# Designing a minibinder against ribosomal RNA large subunit methyltransferase H

The target was ribosomal RNA large subunit methyltransferase H from Candidatus Saccharibacteria.

Target sequence: MIRIITVGKKHPPWLEPAIQRYQTRSTAPWDFRWDLVSSSSLKDADARSEESARIMRRLRPDEIVILLDETGQMLRSEDVSQRLEAWFAGGRSVSIIIGGAYGVSPELHSRATEVWSLSRLVFPHQLVRLILAEQLYRAQQIARGSAYHHS

Starting binder: MRSMTPAEKKAYDAMHDVYKELASQGREAEAEEVKDAVVDGEYGLPPVQLEQYLKNLLAAVKAQ

A model of the two together, with the target as the first chain:
Amino acid sequence: MIRIITVGKKHPPWLEPAIQRYQTRSTAPWDFRWDLVSSSSLKDADARSEESARIMRRLRPDEIVILLDETGQMLRSEDVSQRLEAWFAGGRSVSIIIGGAYGVSPELHSRATEVWSLSRLVFPHQLVRLILAEQLYRAQQIARGSAYHHS
Amino acid sequence: MRSMTPAEKKAYDAMHDVYKELASQGREAEAEEVKDAVVDGEYGLPPVQLEQYLKNLLAAVKAQ
Repeated sequence: MIRIITVGKKHPPWLEPAIQRYQTRSTAPWDFRWDLVSSSSLKDADARSEESARIMRRLRPDEIVILLDETGQMLRSEDVSQRLEAWFAGGRSVSIIIGGAYGVSPELHSRATEVWSLSRLVFPHQLVRLILAEQLYRAQQIARGSAYHHS
Repeated sequence: MRSMTPAEKKAYDAMHDVYKELASQGREAEAEEVKDAVVDGEYGLPPVQLEQYLKNLLAAVKAQ
């Protein structure tokens, strides 16, 4: 089970059915659940700090934490699958963070075990939820030898 | 992920203006609803159009 932590209250109605398409087809250990933390009513750096503190309080000290950030390492789908599978085999818990619009604090960035970039392309923050859901499903299919992925 | 684009920043600034105006009128629940809708992308609008929508909303809220 993978925990996805992001800033928000709910999936918007135009995204939710698409996300569920992948979530309902993802099974242990590749199953994932959403942990939405409230957005800050503050602005700029103060909002970033408050939202990051809310995320930090959700993290256990010894879990694998993956931060999605534009400065992160870009990985191939096969690399994503291999890294997750290795952590599952090692009995490690995995959380993936999608930062809010203001980004994440230096403290949260330092807590990350790895920092990943999904693409050099720019996506709306909410669409990243769907992109990640599809990529986790794809990682499952790669590990299971499914024809869904074409290398 | 990447930092907010200038257009996204303007839309968030417009959202904060609406939030502050609703809160100043004692309409905290509505302020939270607007904030949550922007953060979650419920309007489904590109940033420039979202900014304009929120500026129009601000004008309507101020007229109340």

All structures and effects described here came from computation, and none was measured in an experiment.

## The end of helix 2 and the loop after it

Round 1 tried E42F, and predicted binding was unchanged. In the binder's loop after helix 2, Glu42 had formed a salt bridge with target Lys10 and rested against Pro12. Phenylalanine gave up both and lay against target Pro13 instead, apparently an even trade of a charge pair for a nonpolar contact. The starting design remained the current lead.

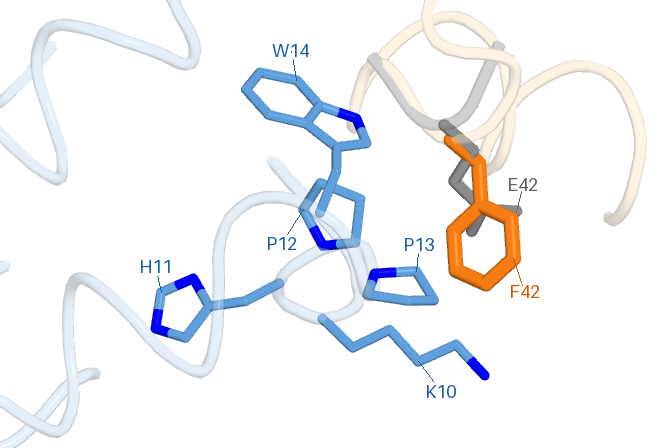
E42F, with the old side chain in gray, the new one in orange and target residues, including Lys10, Pro12 and Pro13, in blue. Only one of the repeated predictions is pictured each time, with dashes for its possible hydrogen bonds; a bond that most other predictions lack is treated as absent in the text.

With D40S in round 2, predicted affinity fell. Asp40, at the end of the binder's helix 2, had hydrogen-bonded to the backbone of target Lys9 and Lys10 and formed a salt bridge with Arg129. Serine held on to Lys10 alone. Being short and neutral, it could not pair with the arginine's charge, which probably contributed to the loss.

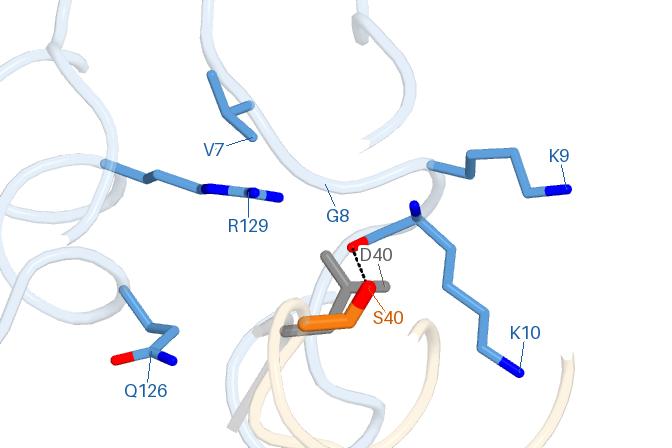
D40S near target Gly8, Lys9, Lys10 and Arg129.

Round 3 made V39L, and predicted binding was greatly reduced. Binder Val39 had sat against target Val7 and Ser39, with its backbone hydrogen-bonded to Gln126. The leucine variant could not be placed reliably on the target, so its contacts could not be read. One possibility is that the longer side chain crowded a spot sized for valine.

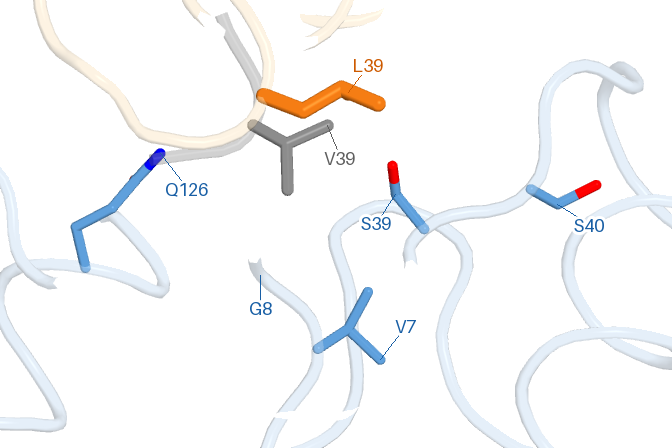
V39L beside target Val7, Ser39 and Gln126.

## Helix 1 and the target's serine-rich loop

The Y19H variant of round 4 was predicted to bind more weakly. Tyr19, on the binder's helix 1, had leaned on target Ser41, whereas the smaller histidine only grazed it. Binder Lys35 swapped its close fit against Ser41 for a hydrogen bond, but that evidently did not make up the difference.

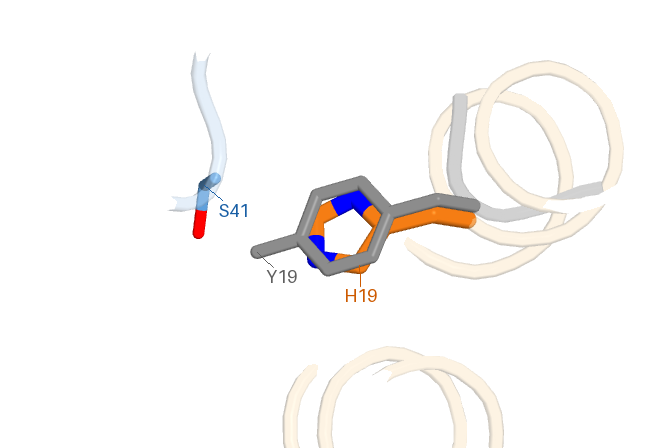
Y19H next to target Ser41.

In round 5, M15R improved predicted binding. Met15 on helix 1 had made no lasting contact with the target. Arginine hydrogen-bonded to target Ser39 and the backbone of Ser40, and binder His16 settled against Leu42. A long hydrogen-bond donor seems well suited to this oxygen-rich loop.

The gain came even though binder Asp40 lost its salt bridge to target Arg129 and binder Gly41 lost a backbone hydrogen bond to Trp14. The M15R design became the current lead.

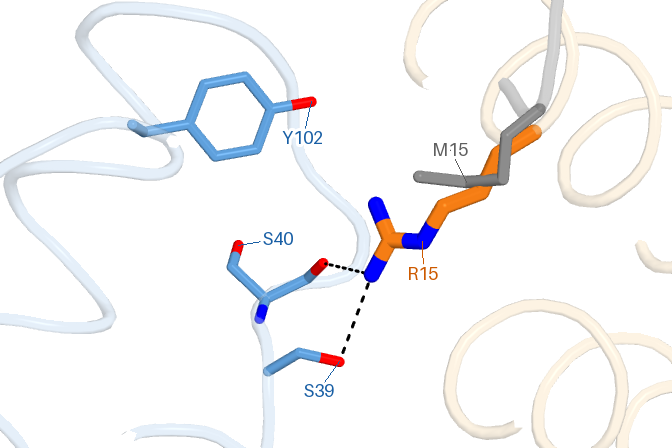
M15R with target Ser39, Ser40 and Tyr102.

## Position 40 and the side of helix 1

Round 6 applied D40S to the new lead, and this time predicted binding was essentially unchanged. Serine still touched target Lys10 but lacked the aspartate's hydrogen bonds to the Lys9 and Lys10 backbone. Unlike in round 2, Asp40 had no salt bridge with target Arg129 to lose. That may explain the different result, although new hydrogen bonds from binder Arg15 to target Leu42 and Tyr102 could also have compensated. Asp40 stayed.

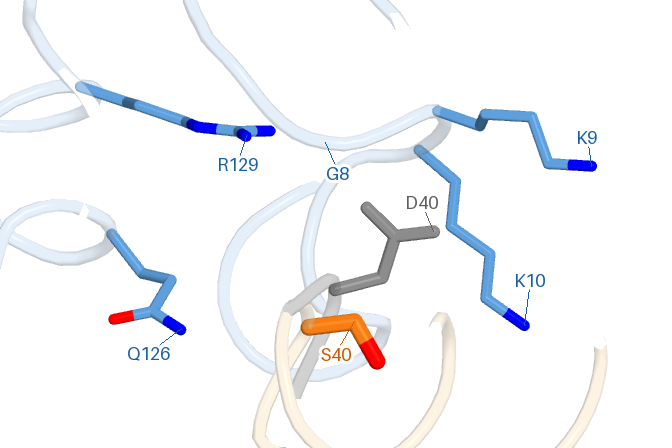
D40S in the Arg15 background, near target Lys9, Lys10 and Arg129.

A14L, in round 7, gave a higher predicted affinity. Neither alanine nor leucine at this helix 1 position made a steady target contact, so direct contacts do not explain it. The binder's neighboring residues did shift: Asp13 exchanged a salt bridge with target Lys43 for a hydrogen bond to Tyr102, and Arg15 gained one to the Leu42 backbone. Leucine may have altered how the helix sat. A14L/M15R became the current lead.

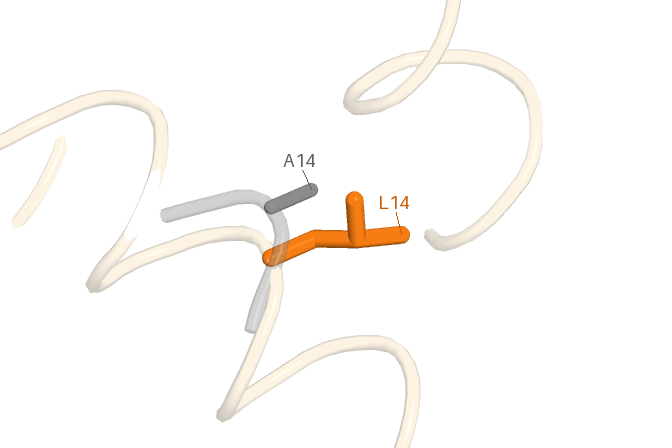
A14L, with no target residue near enough to be drawn.

Predicted affinity rose again with D40E in round 8. In the lead, binder Asp40 had touched target Lys9 and Lys10 but hydrogen-bonded only to the Lys9 backbone. Glutamate bonded to the backbone of both, added a hydrogen bond to Gln126 and restored the salt bridge with Arg129.

The extra methylene probably let the carboxylate reach the loop and the nearby target helix at once. Binder Glu42 lost its hold on target Lys10, but the balance was favorable, and A14L/M15R/D40E took over as the current lead.

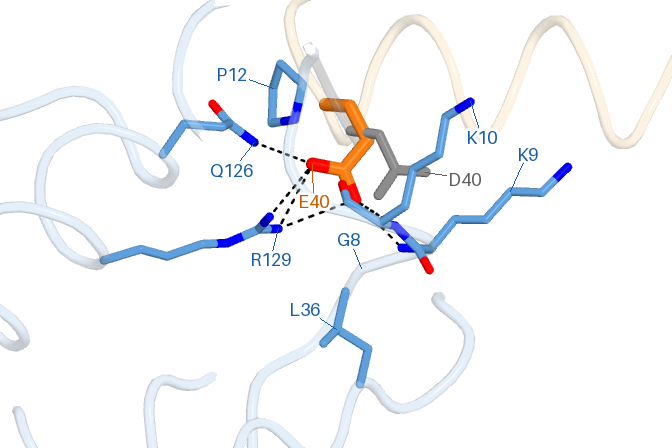
D40E among target Lys9, Lys10, Gln126 and Arg129.

## The binder's N-terminal segment

Round 9 introduced M4Y, and predicted affinity fell sharply. Binder Met4 had rested on target Ala101 and Tyr102. Tyrosine kept Ala101, left Tyr102, and reached Gly100 and His125, hydrogen-bonding to the latter.

The surrounding segment rearranged too. Binder Met1 lost its backbone pairing with target Leu68 and moved toward Ser117, Leu118 and Ser119, while binder Ser3 lost its backbone hydrogen bond to Glu70. The rigid ring seems to have displaced the tail, and the new contacts did not repay that cost.

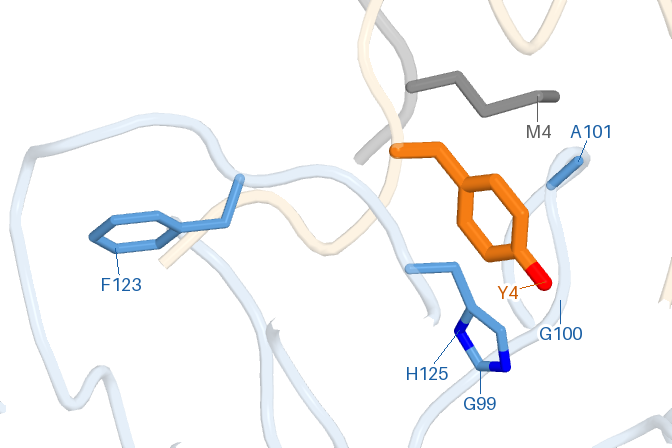
M4Y near target Gly100, Ala101 and His125, with the old binder superimposed on the new pose.

M1Y left predicted binding about the same in round 10. Binder Met1 had paired its backbone with target Leu68 and Glu70 and nestled against Ile98 and His125. Tyrosine kept the Glu70 pairing, hydrogen-bonded to the Phe123 backbone and lay against Phe123 and Val128. The chain end apparently had room for another arrangement of similar value, and the lead kept Met1.

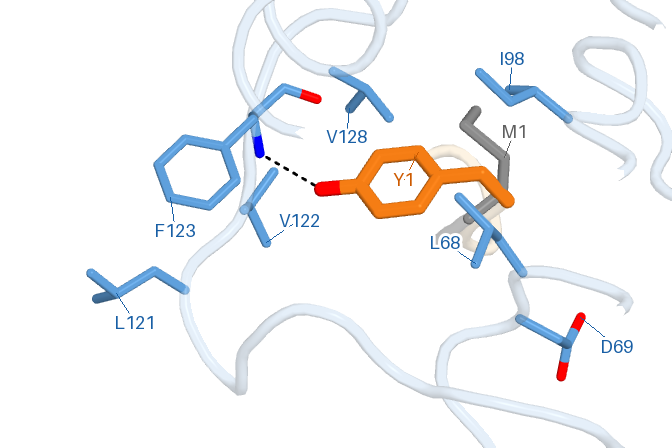
M1Y with target Leu68, Ile98, Phe123 and Val128.

## The binder's contacts around target Lys10 and Gln126

In round 11, E40R lowered predicted affinity. Arginine merely rested against target Lys10, with none of the glutamate's bonds to the loop backbone, Gln126 or Arg129. Binder Asp36 also lost its salt bridge to target Lys9. A positive side chain is probably a poor match for a site lined with backbone NH groups, lysines and an arginine.

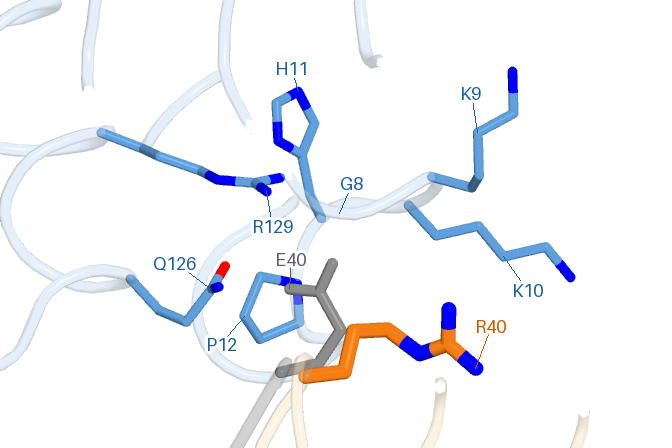
E40R near target Lys9, Lys10, Gln126 and Arg129.

Round 12 tested G41Q, which was predicted to bind far more weakly. Binder Gly41, just past helix 2, had only brushed target Gln126, and the glutamine variant yielded no trustworthy complex. So light a contact does not explain the drop. Glycine can adopt backbone angles that other residues find costly, and this turn may have depended on them.

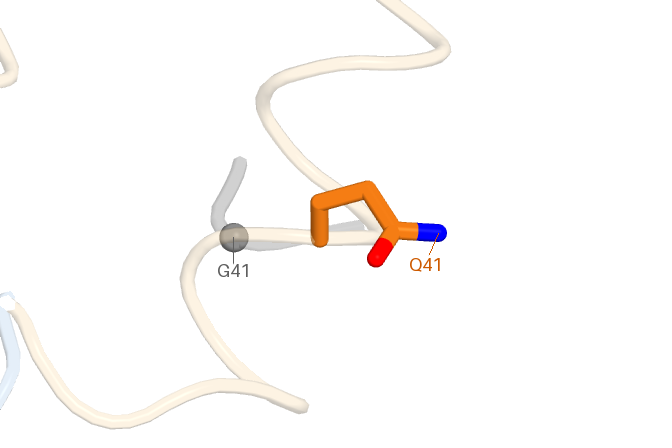
G41Q, with the variant superimposed on the earlier design's pose and no target residue close enough to show.

## Position 2 in the N-terminal segment

R2M, in round 13, made no real difference to predicted binding. Binder Arg2 had lain against target Glu70 and Val122 and hydrogen-bonded to the Phe123 backbone. Methionine only skimmed Ala101, Val122 and Phe123. Hydrogen bonds from binder Ser3 to target Glu70 and from binder Glu40 to Gln126 were lost as well. The contacts do not explain why this cost so little, and Arg2 was retained.

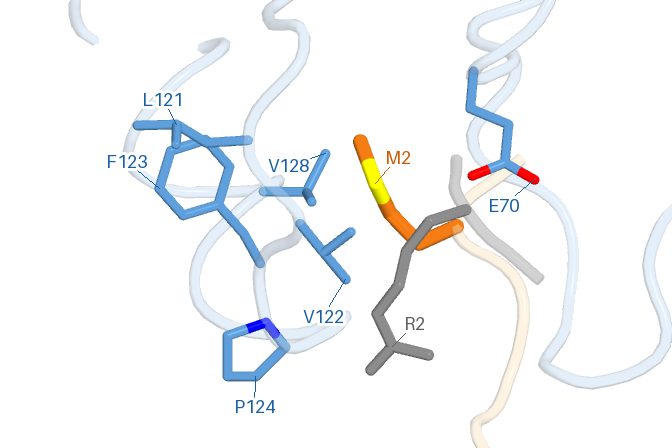
R2M beside target Glu70, Val122 and Phe123.

## The two helices and the target's loops

Predicted binding was reduced by E40L in round 14. Leucine is close to glutamate in size, but it could form neither the hydrogen bonds nor the salt bridge to target Arg129, and it only lay against Lys10. Binder Glu42 regained its salt bridge with target Lys10, while binder Asp36 lost its own with Lys9. Together with the serine and arginine variants, this suggested that the site rewarded a well-placed negative charge more than bulk.

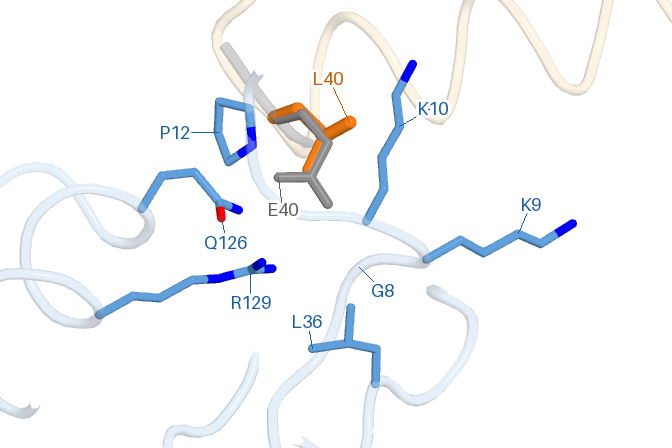
E40L among target Lys9, Lys10, Gln126 and Arg129.

Round 15 restored the original methionine with R15M, and predicted affinity was much lower. Binder Arg15 had hydrogen-bonded to the backbone of target Ser40 and Leu42, whereas methionine again found no stable partner. Binder Asp13 lost its bond to target Tyr102, and the N-terminal segment lost backbone bonds to Leu68 and Glu70. Leu14 and Glu40 were still present, so they could not stand in for the arginine, which may have helped hold the whole binder in position.

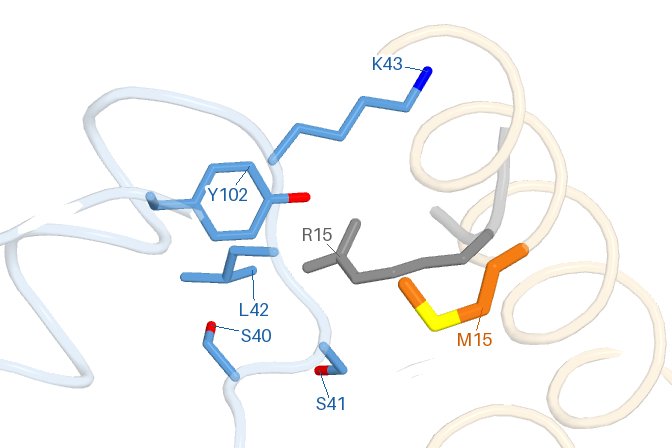
R15M with target Ser40, Ser41, Leu42 and Tyr102.

Y19L in round 16 greatly reduced predicted binding. Leucine still lay against target Ser41, as tyrosine had, so that contact alone does not account for the result. Nearby, binder Arg15 traded its bond to the target Leu42 backbone for one to Ser39, binder Lys35 released the Ser39 backbone, and binder Asp13 released Tyr102. Since histidine had also fallen short, the broad tyrosine ring may have supported this polar network in a way smaller side chains could not.

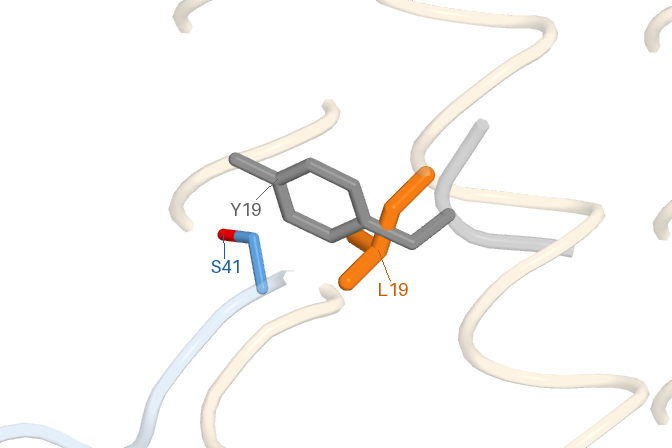
Y19L next to target Ser41.

## The overall interface

The best design was A14L/M15R/D40E. It was predicted to bind far more tightly than the starting binder, and its interface was modelled with confidence.

Final binder: MRSMTPAEKKAYDLRHDVYKELASQGREAEAEEVKDAVVEGEYGLPPVQLEQYLKNLLAAVKAQ

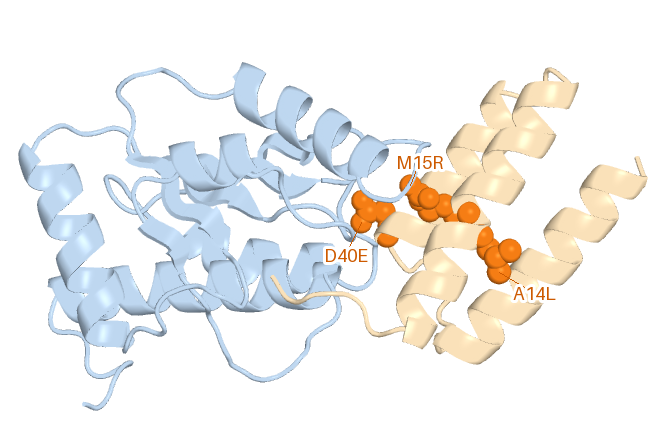
The whole final complex, with the target in pale blue, the binder in pale orange and the side chains changed by A14L/M15R/D40E as orange spheres.

The predictions favored two polar anchors on the binder. Position 15 did best with arginine, a long donor that reached the backbone of target Ser40 and Leu42. Position 40 did best with glutamate, an acid long enough to join the target's Lys9 and Lys10 backbone to Gln126 and Arg129. Leucine was also preferred to alanine at position 14, apparently for an indirect reason.

Around those anchors, the predictions favored keeping the binder's aromatic Tyr19 against target Ser41, compact Val39 against Ser39, flexible Met4 against Ala101 and Tyr102, and Gly41 in the turn. Binder positions 1, 2 and 42 each tolerated the one replacement tried, without gaining from it. The changes to avoid, by these predictions, were larger side chains at positions 4, 39 and 41, smaller ones at 19, a return to methionine at 15, and a neutral or positive residue in place of Glu40.